Substitutions in a minibinder against the ribonuclease P protein component

The target was the ribonuclease P protein component from Gammaproteobacteria.

Target sequence: MNFPRLARLTLKRDFSFVFEDPCKVSAGSFTILARRNELSHPRLGMAISKKNAKTAVSRNRIKRMVRESFRAHYEQLGDFDIVVLTRRGVMEQSKQQLSMSLEKQWNALVKRCAASLS

Starting binder sequence: DEEEAYEFTKGIAKRFMGKDNLNDDEINIIEQVFVYMLQIEGVSEDEAEAVFEEYLPRIRAALRQ

The predicted pose of the binder on its target:
Amino acid sequence: MNFPRLARLTLKRDFSFVFEDPCKVSAGSFTILARRNELSHPRLGMAISKKNAKTAVSRNRIKRMVRESFRAHYEQLGDFDIVVLTRRGVMEQSKQQLSMSLEKQWNALVKRCAASLS
Amino acid sequence: DEEEAYEFTKGIAKRFMGKDNLNDDEINIIEQVFVYMLQIEGVSEDEAEAVFEEYLPRIRAALRQ
């Protein structure tokens, strides 16, 4: 129900941690980079570029959609620090298409990134 | 700084691509990482993009090795 504020990546070293050795999932509208953390919960960060979403309104819409999807899948995401990047063409897709893409990408993250670390 | 962003971006490119050539989607990914790493140091997005274009040939050369 609640989305904890501590589930957000906010510090540059938190993003660097993921970028140093990421597990990549890019089978949809987003590229998702993940790295297992030592916490008991997932964390989410986002890097949405002007090249893929030119207006601040569109970038904020994408960020809100990603946060809501992350919250809905929070319990299944395990102990991963996660950074979401956009792919080219992300703005050409509907809200429904993006939501379905994120759901599939979260599932792929759990299967692929947990297996490579276990 | 620019060298730190370069090193992270090079590492991602080598890990994800494993080859000496980058397609447009791969370039989009590493650009977003590079630009973001500079933005957290206070560099504007436009400036960070220009710097990336200067570093891209170095990234390509490093992948050929």
């Amino acid at each position: 129900m609640n989305f904890p504020r501590l589930a957000r990546l906010t510090l540059k070293r938190d993003f660097s941690f993921v970028f140093e050795d990421p597990c990549k999932v890019s089978a949809g509208s987003f590229t998702i980079l993940a790295r297992r953390n030592e916490l008991s919960h997932p964390r989410l960060g986002m890097a949405i570029s002007k090249k893929n979403a030119k207006t601040a309104v569109s970038r904020n819409r994408i960020k809100r959609m990603v946060r809501e999807s992350f919250r809905a899948h929070y319990e299944q995401l395990g102990d991963f620090d996660i950074v979401v990047l956009t792919r080219r063409g992300v703005m050409e897709q509907s809200k429904q298409q993006l939501s379905m893409s994120l759901e599939k990408q979260w599932n792929a993250l759990v299967k692929r990134c947990a297996a490579s670390l276990s | 700084d620019e060298e730190e962003a370069y090193e992270f971006t090079k590492g991602i490119a080598k890990r994800f691509m494993g080859k000496d050539n980058l397609n447009d989607d791969e370039i989009n990914i590493i650009e977003q990482v590079f630009v973001y790493m500079l933005q957290i140091e206070g560099v504007s997005e436009d400036e960070a993009e220009a710097v990336f274009e200067e570093y891209l040939p170095r990234i390509r050369a490093a992948l050929r090795q």

All structures and effects on binding were computational predictions, not measurements.

The first design carried E45L/E53R in binder helix 3. Glu45 had rested against target Lys50 and hydrogen-bonded to its backbone, while Glu53 had grazed target Lys51. The predicted interface rated about equal to that of the starting binder, which remained the baseline. Leu45 kept the packing without the hydrogen bond, and Arg53 found no stable partner, suggesting that the lost interactions contributed little.

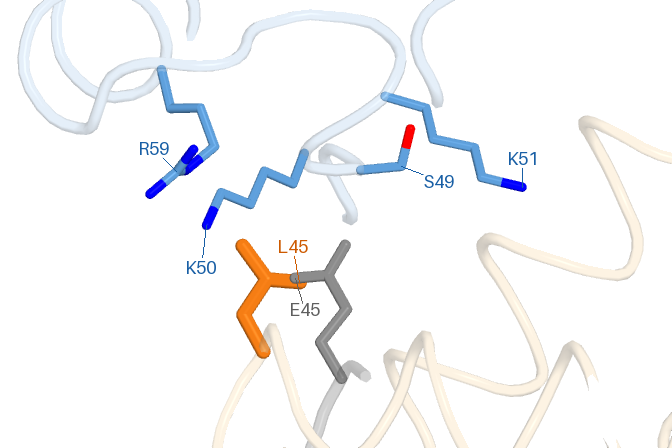
E45L beside target Ser49, Lys50, Lys51 and Arg59, with the old side chain gray, the new one orange and target residues blue. Each close-up shows one of several predicted models, with close polar atoms joined by dashes; a bond that most other predictions lack is treated as absent in the text.

R15Y replaced an arginine in binder helix 1 that formed a salt bridge with target Asp21. The computed verdict for binding was no real change. Tyr15 lay against target Pro22 and hydrogen-bonded to its backbone, which may have offset the missing salt bridge.

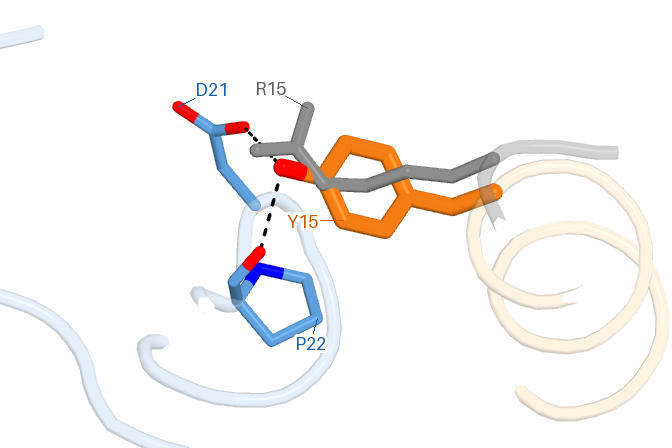
R15Y beside target Asp21 and Pro22.

F16Q changed the next binder residue, whose ring lay against target Pro22, Lys24 and Leu33. Under this substitution, predicted binding was worse. The complex could not be modelled reliably, but a polar amide was probably a poor replacement for a ring covering a largely nonpolar patch.

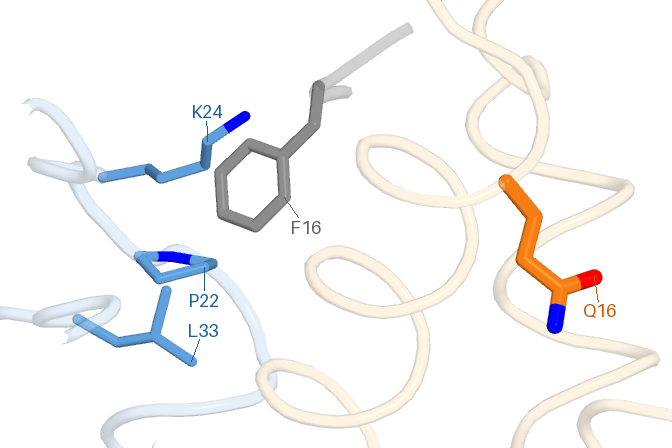
F16Q laid onto the baseline pose, with target Pro22, Lys24 and Leu33.

E31T/E41D altered two glutamates in binder helix 2, which formed salt bridges with target Lys51 and Lys12, respectively. Expected affinity afterward was essentially unchanged. The shorter Asp41 still reached target Lys12, whereas Thr31 made no lasting contact. The salt bridge from binder position 31 therefore appeared dispensable, as exposed ion pairs often are.

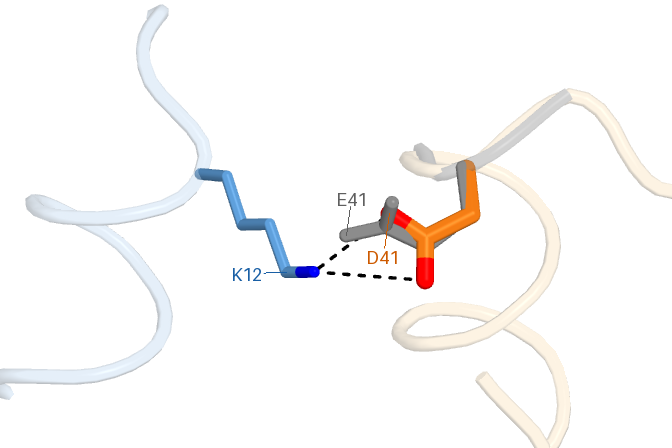
E41D beside target Lys12.

I29W/Q32N also lay in helix 2. Binder Ile29 had touched target Thr31 and Leu85, while binder Gln32 had fitted against Ser49 and Leu85 and hydrogen-bonded to the backbone and side chain of Thr86. Compared with the baseline, this design showed a predicted loss of affinity. Its placement was uncertain. Tryptophan may have been too bulky, or asparagine too short to keep the hydrogen bonds.

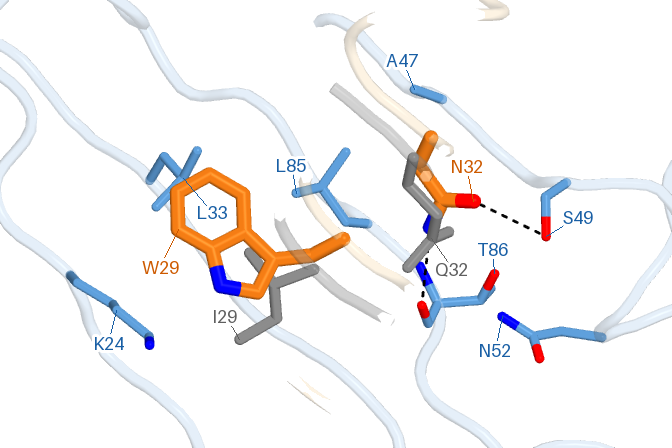
I29W/Q32N among target Lys24, Leu33, Ala47, Ser49, Asn52, Leu85 and Thr86.

I29Y/E31K put a ring where binder Ile29 met target Thr31 and Leu85, and reversed the charge that paired with target Lys51. The modelled interface rated worse than the baseline's, and no dependable binding geometry emerged. Crowding at position 29 would fit both aromatic substitutions, although repulsion between binder Lys31 and target Lys51 was also plausible.

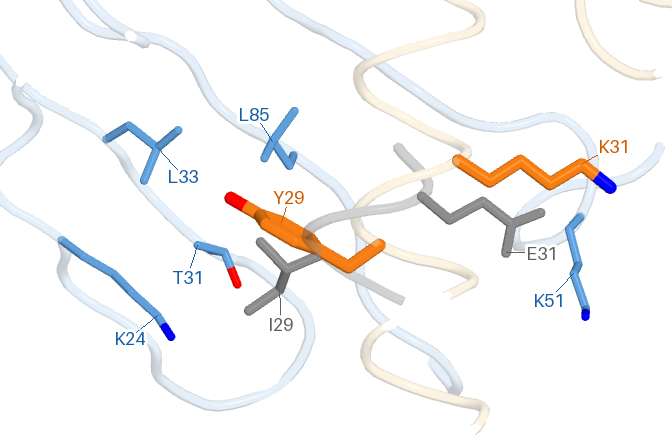
I29Y/E31K among target Lys24, Thr31, Leu33, Lys51 and Leu85.

R15I/V33E replaced the binder arginine paired with target Asp21 and a helix 2 valine that sat against target Phe19. The prediction was a severe impairment of binding, with no trustworthy structure to inspect. Since tyrosine had been tolerated at position 15, the likelier cause was the charge of Glu33 against a hydrophobic ring, though neither substitution was tested alone.

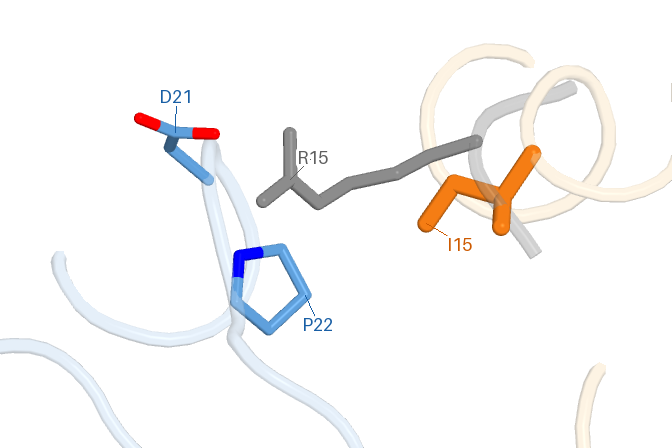
R15I laid onto the baseline pose, with target Asp21 and Pro22.

Y36T shortened a side chain in binder helix 2 that had contacted target Phe15 and Ala47. With it, predicted binding was far better, and this design became the baseline. Thr36 nestled against target Phe15 and Phe19. Binder Ile40 now reached Phe15 too, and binder Arg15 and Asn28 gained packing on target Asp21 and Arg88, although Asn28 lost a hydrogen bond to the target's Thr86 backbone. The smaller residue probably let the helix settle more snugly.

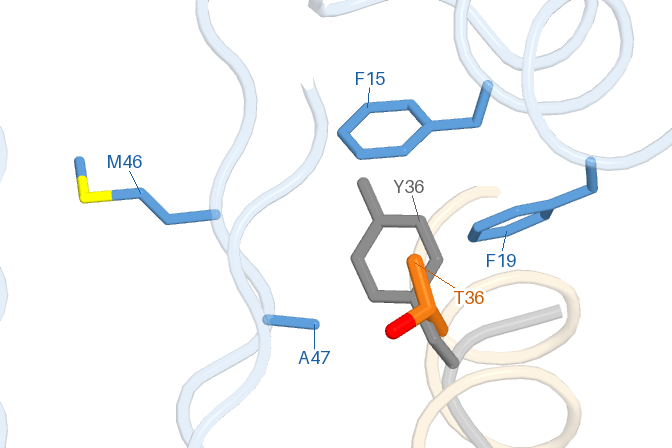
Y36T among target Phe15, Phe19, Met46 and Ala47.

E4R/R15E reversed two charges in helix 1. In the new baseline, binder Glu4 paired with target Lys12, and binder Arg15 engaged target Asp21 and Pro22. Computed affinity was sharply reduced. Arg4 sat near the positive Lys12, and Glu15 only brushed Pro22. Both salt bridges were gone, so the original charges had apparently been well matched to the target.

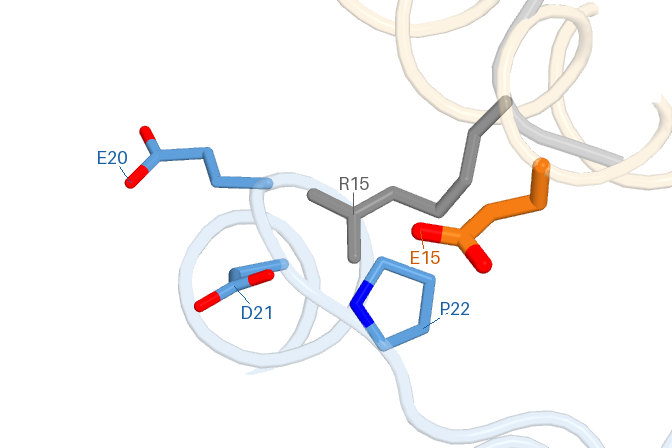
R15E beside target Glu20, Asp21 and Pro22.

I29T put a smaller, polar residue where binder Ile29 leaned on target Thr31. Relative to the baseline, the design showed no appreciable change in predicted affinity. Thr29 made only glancing contact with target Thr31 and Leu85, suggesting that tight packing here was not essential.

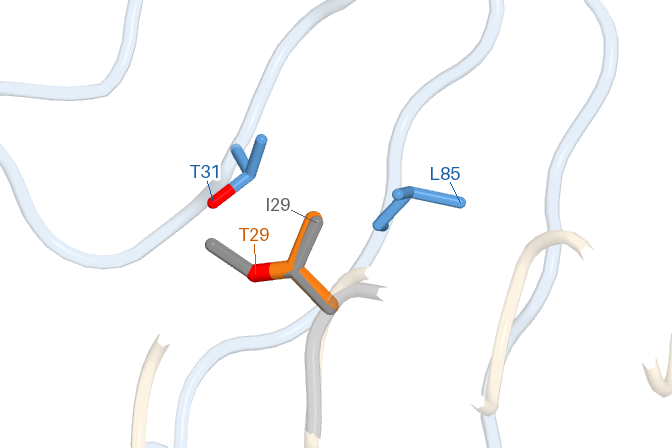
I29T beside target Thr31 and Leu85.

I29L/I40L exchanged two isoleucines in binder helix 2, the first touching target Thr31 and the second target Lys12 and Phe15. The predicted interface rated better than the baseline's, and both substitutions were carried forward. The leucines kept the same partners. Elsewhere, binder Ile12, Asp24 and Glu45 gained contact with target Pro22, Arg88 and Ser49, respectively, while binder Asp25 lost its salt bridge to Arg87. Leucine's different branching or greater helix propensity may have helped, at either position or both.

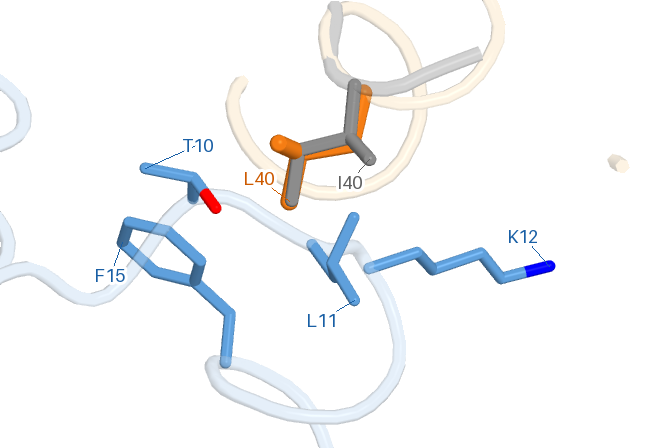
I40L among target Thr10, Leu11, Lys12 and Phe15.

E4W/L40E replaced binder Glu4, which paired with target Lys12, and binder Leu40, which covered Lys12 and Phe15. The computed verdict was a large impairment. Trp4 lay against Lys12 but could not balance its charge, and Glu40 merely skimmed target Thr10. Losing the salt bridge, the hydrophobic cover or both could account for the drop.

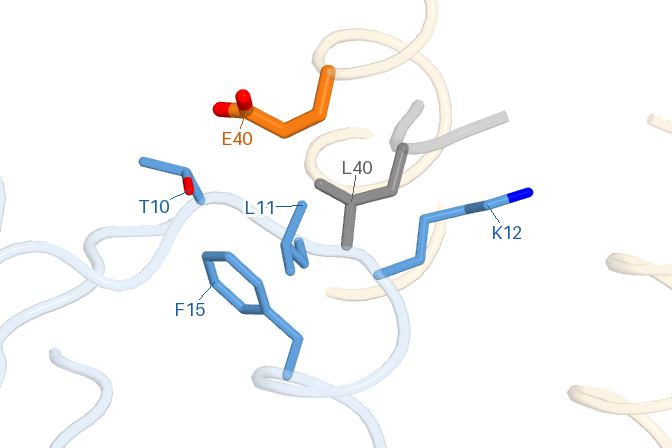
L40E among target Thr10, Leu11, Lys12 and Phe15.

F8R/I12R placed two arginines in helix 1, where binder Phe8 had touched target Ser16, Phe19 and Glu20, and binder Ile12 had touched Phe19 and Pro22. Under these substitutions, modelled binding was far worse. Arg12 still met target Phe19, but Arg8 held no consistent contact, and the salt bridges from binder Glu4 and Arg15 disappeared. Two long, charged side chains around a hydrophobic ring probably unsettled the helix's fit.

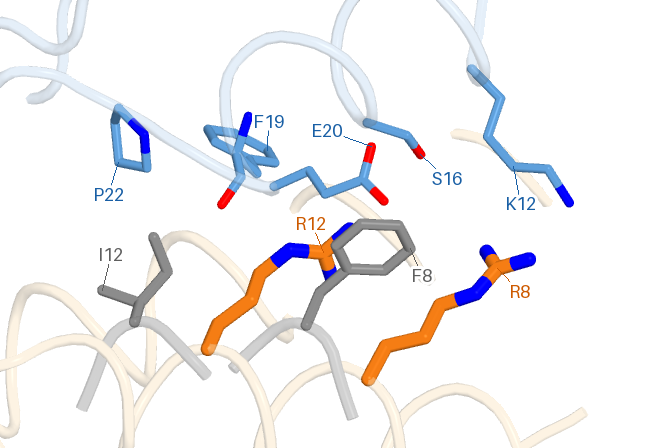
F8R/I12R among target Lys12, Ser16, Phe19, Glu20 and Pro22.

F8E/E49V changed the same binder phenylalanine, along with a helix 3 glutamate that rested on target Lys51. Predicted affinity stayed about the same. Glu8 hydrogen-bonded to target Ser16 despite the like charge of nearby Glu20, and Val49 made no persistent contact. Binder position 8 thus seemed not to require a ring, perhaps because a polar contact could compensate.

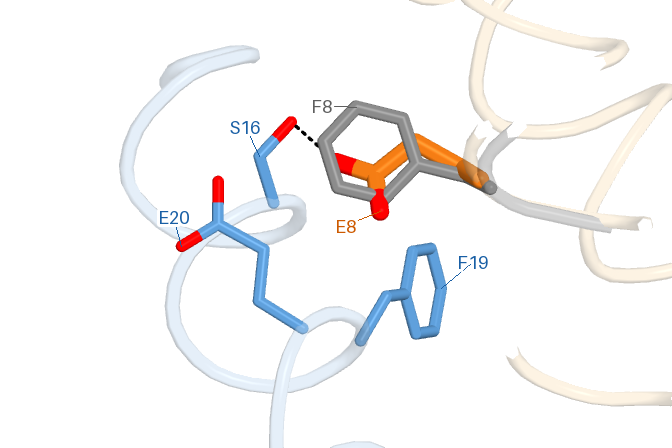
F8E beside target Ser16, Phe19 and Glu20.

Q32E/D46L altered the binder glutamine that hydrogen-bonded to target Thr86 and the helix 3 aspartate that paired with target Lys50. Against the baseline, the design showed a loss of expected affinity. Glu32 bonded to target Ser49 and Asn52 instead, and Leu46 had no regular partner. Unlike glutamine, a charged glutamate cannot donate a hydrogen bond, which may have mattered at Thr86, but the missing salt bridge could also have contributed.

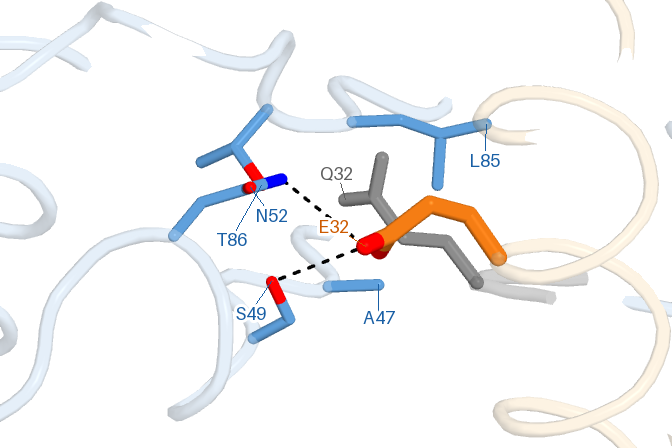
Q32E among target Ala47, Ser49, Asn52, Leu85 and Thr86.

L40E/D46N replaced the binder leucine lying on target Lys12 and Phe15 and neutralized the aspartate paired with target Lys50. The computed interface rated far below the baseline's. Glu40 kept both neighbors and Asn46 hydrogen-bonded to Lys50, so the contacts alone hardly explained so large a fall. Both designs containing L40E fared badly, pointing to the cost of stripping water from a carboxylate beside target Phe15.

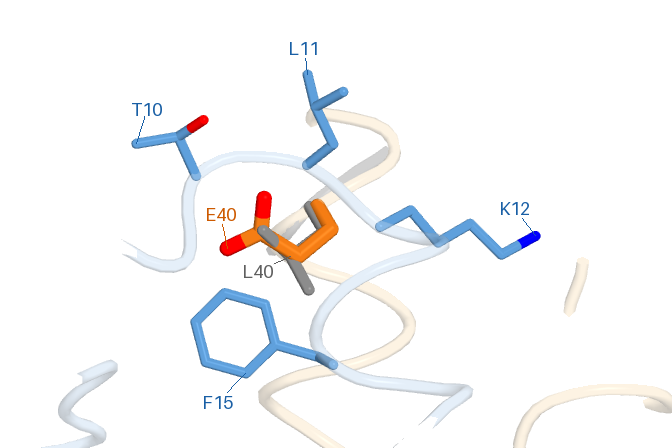
L40E with target Thr10, Leu11, Lys12 and Phe15.

F8I/F16Y changed both phenylalanines of binder helix 1. Phe8 had contacted target Ser16, Phe19 and Glu20, and Phe16 target Pro22 and Lys24. The prediction for binding was little or no change, and the baseline stood. Both new residues kept those partners, and Tyr16 added a hydrogen bond to the Pro22 backbone. Preserving nonpolar packing was apparently enough to maintain the fit.

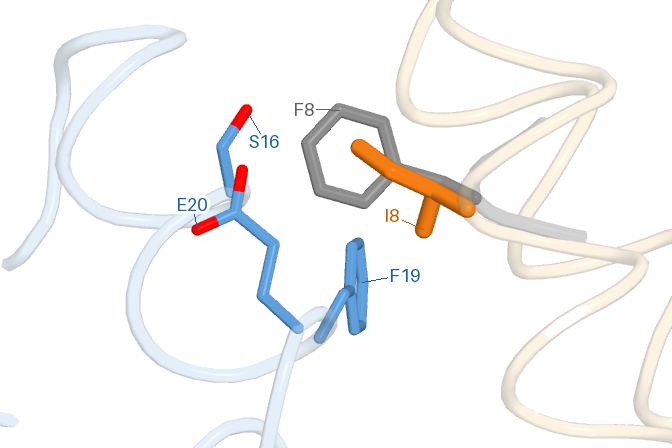
F8I beside target Ser16, Phe19 and Glu20.

D1G/F8I combined the same replacement of binder Phe8 with one at the N-terminus, where Asp1 had only grazed target Lys12. With this pair, predicted binding was better, and both substitutions were kept. Ile8 lay against target Ser16 and Phe19, Gly1 remained marginal, and binder Met37 gained contact with Ser16. That contact had also appeared with F8I/F16Y, so it did not explain the improvement, and neither substitution could be credited alone.

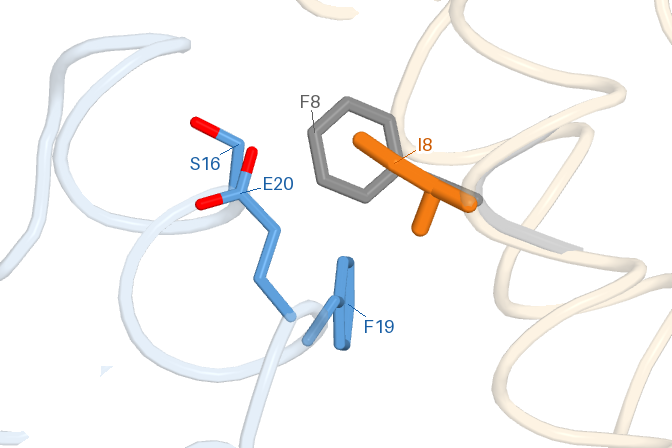
F8I with target Ser16, Phe19 and Glu20.

The best design overall carried D1G/F8I/I29L/Y36T/I40L. It had a confidently modelled interface and was predicted to bind far better than the starting binder.

Final binder sequence: GEEEAYEITKGIAKRFMGKDNLNDDEINLIEQVFVTMLQLEGVSEDEAEAVFEEYLPRIRAALRQ

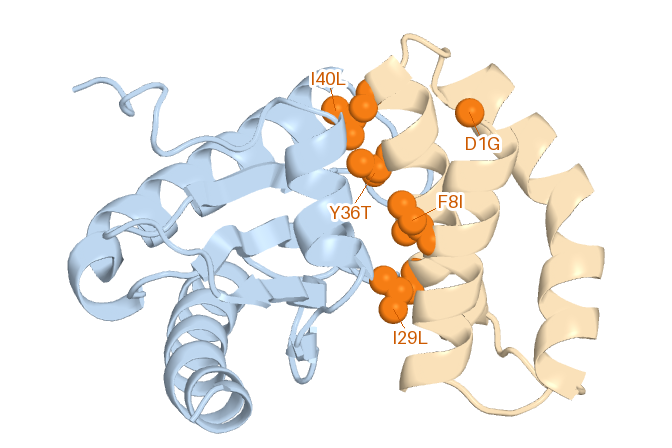
The whole final complex, with the target pale blue, the binder pale orange and side chains that differ from the start as orange spheres.

The predictions favored compact, uncharged side chains over target Phe15 and Phe19. Threonine in place of tyrosine at binder position 36 gave the clearest gain, within a surface completed by Ile8, Ile12, Val33, Met37 and Leu40. They also favored an aromatic ring at binder position 16, against target Pro22 and Lys24, and probably glutamine at 32, for its hydrogen bonds to target Thr86. Around this core, the preferred design matched charges: binder Glu4 and Glu41 with target Lys12, binder Arg15 with Asp21, binder Asp25 with Arg88, and binder Asp46 with Lys50.

Binder positions 8, 31, 45, 49 and 53 tolerated some variation, and position 29 accepted small or medium side chains. The predictions disfavored glutamine at 16 and, on the evidence of paired substitutions only, acids at 33 or 40, large rings at 29, arginines together at 8 and 12, and reversed charges at 4 and 15.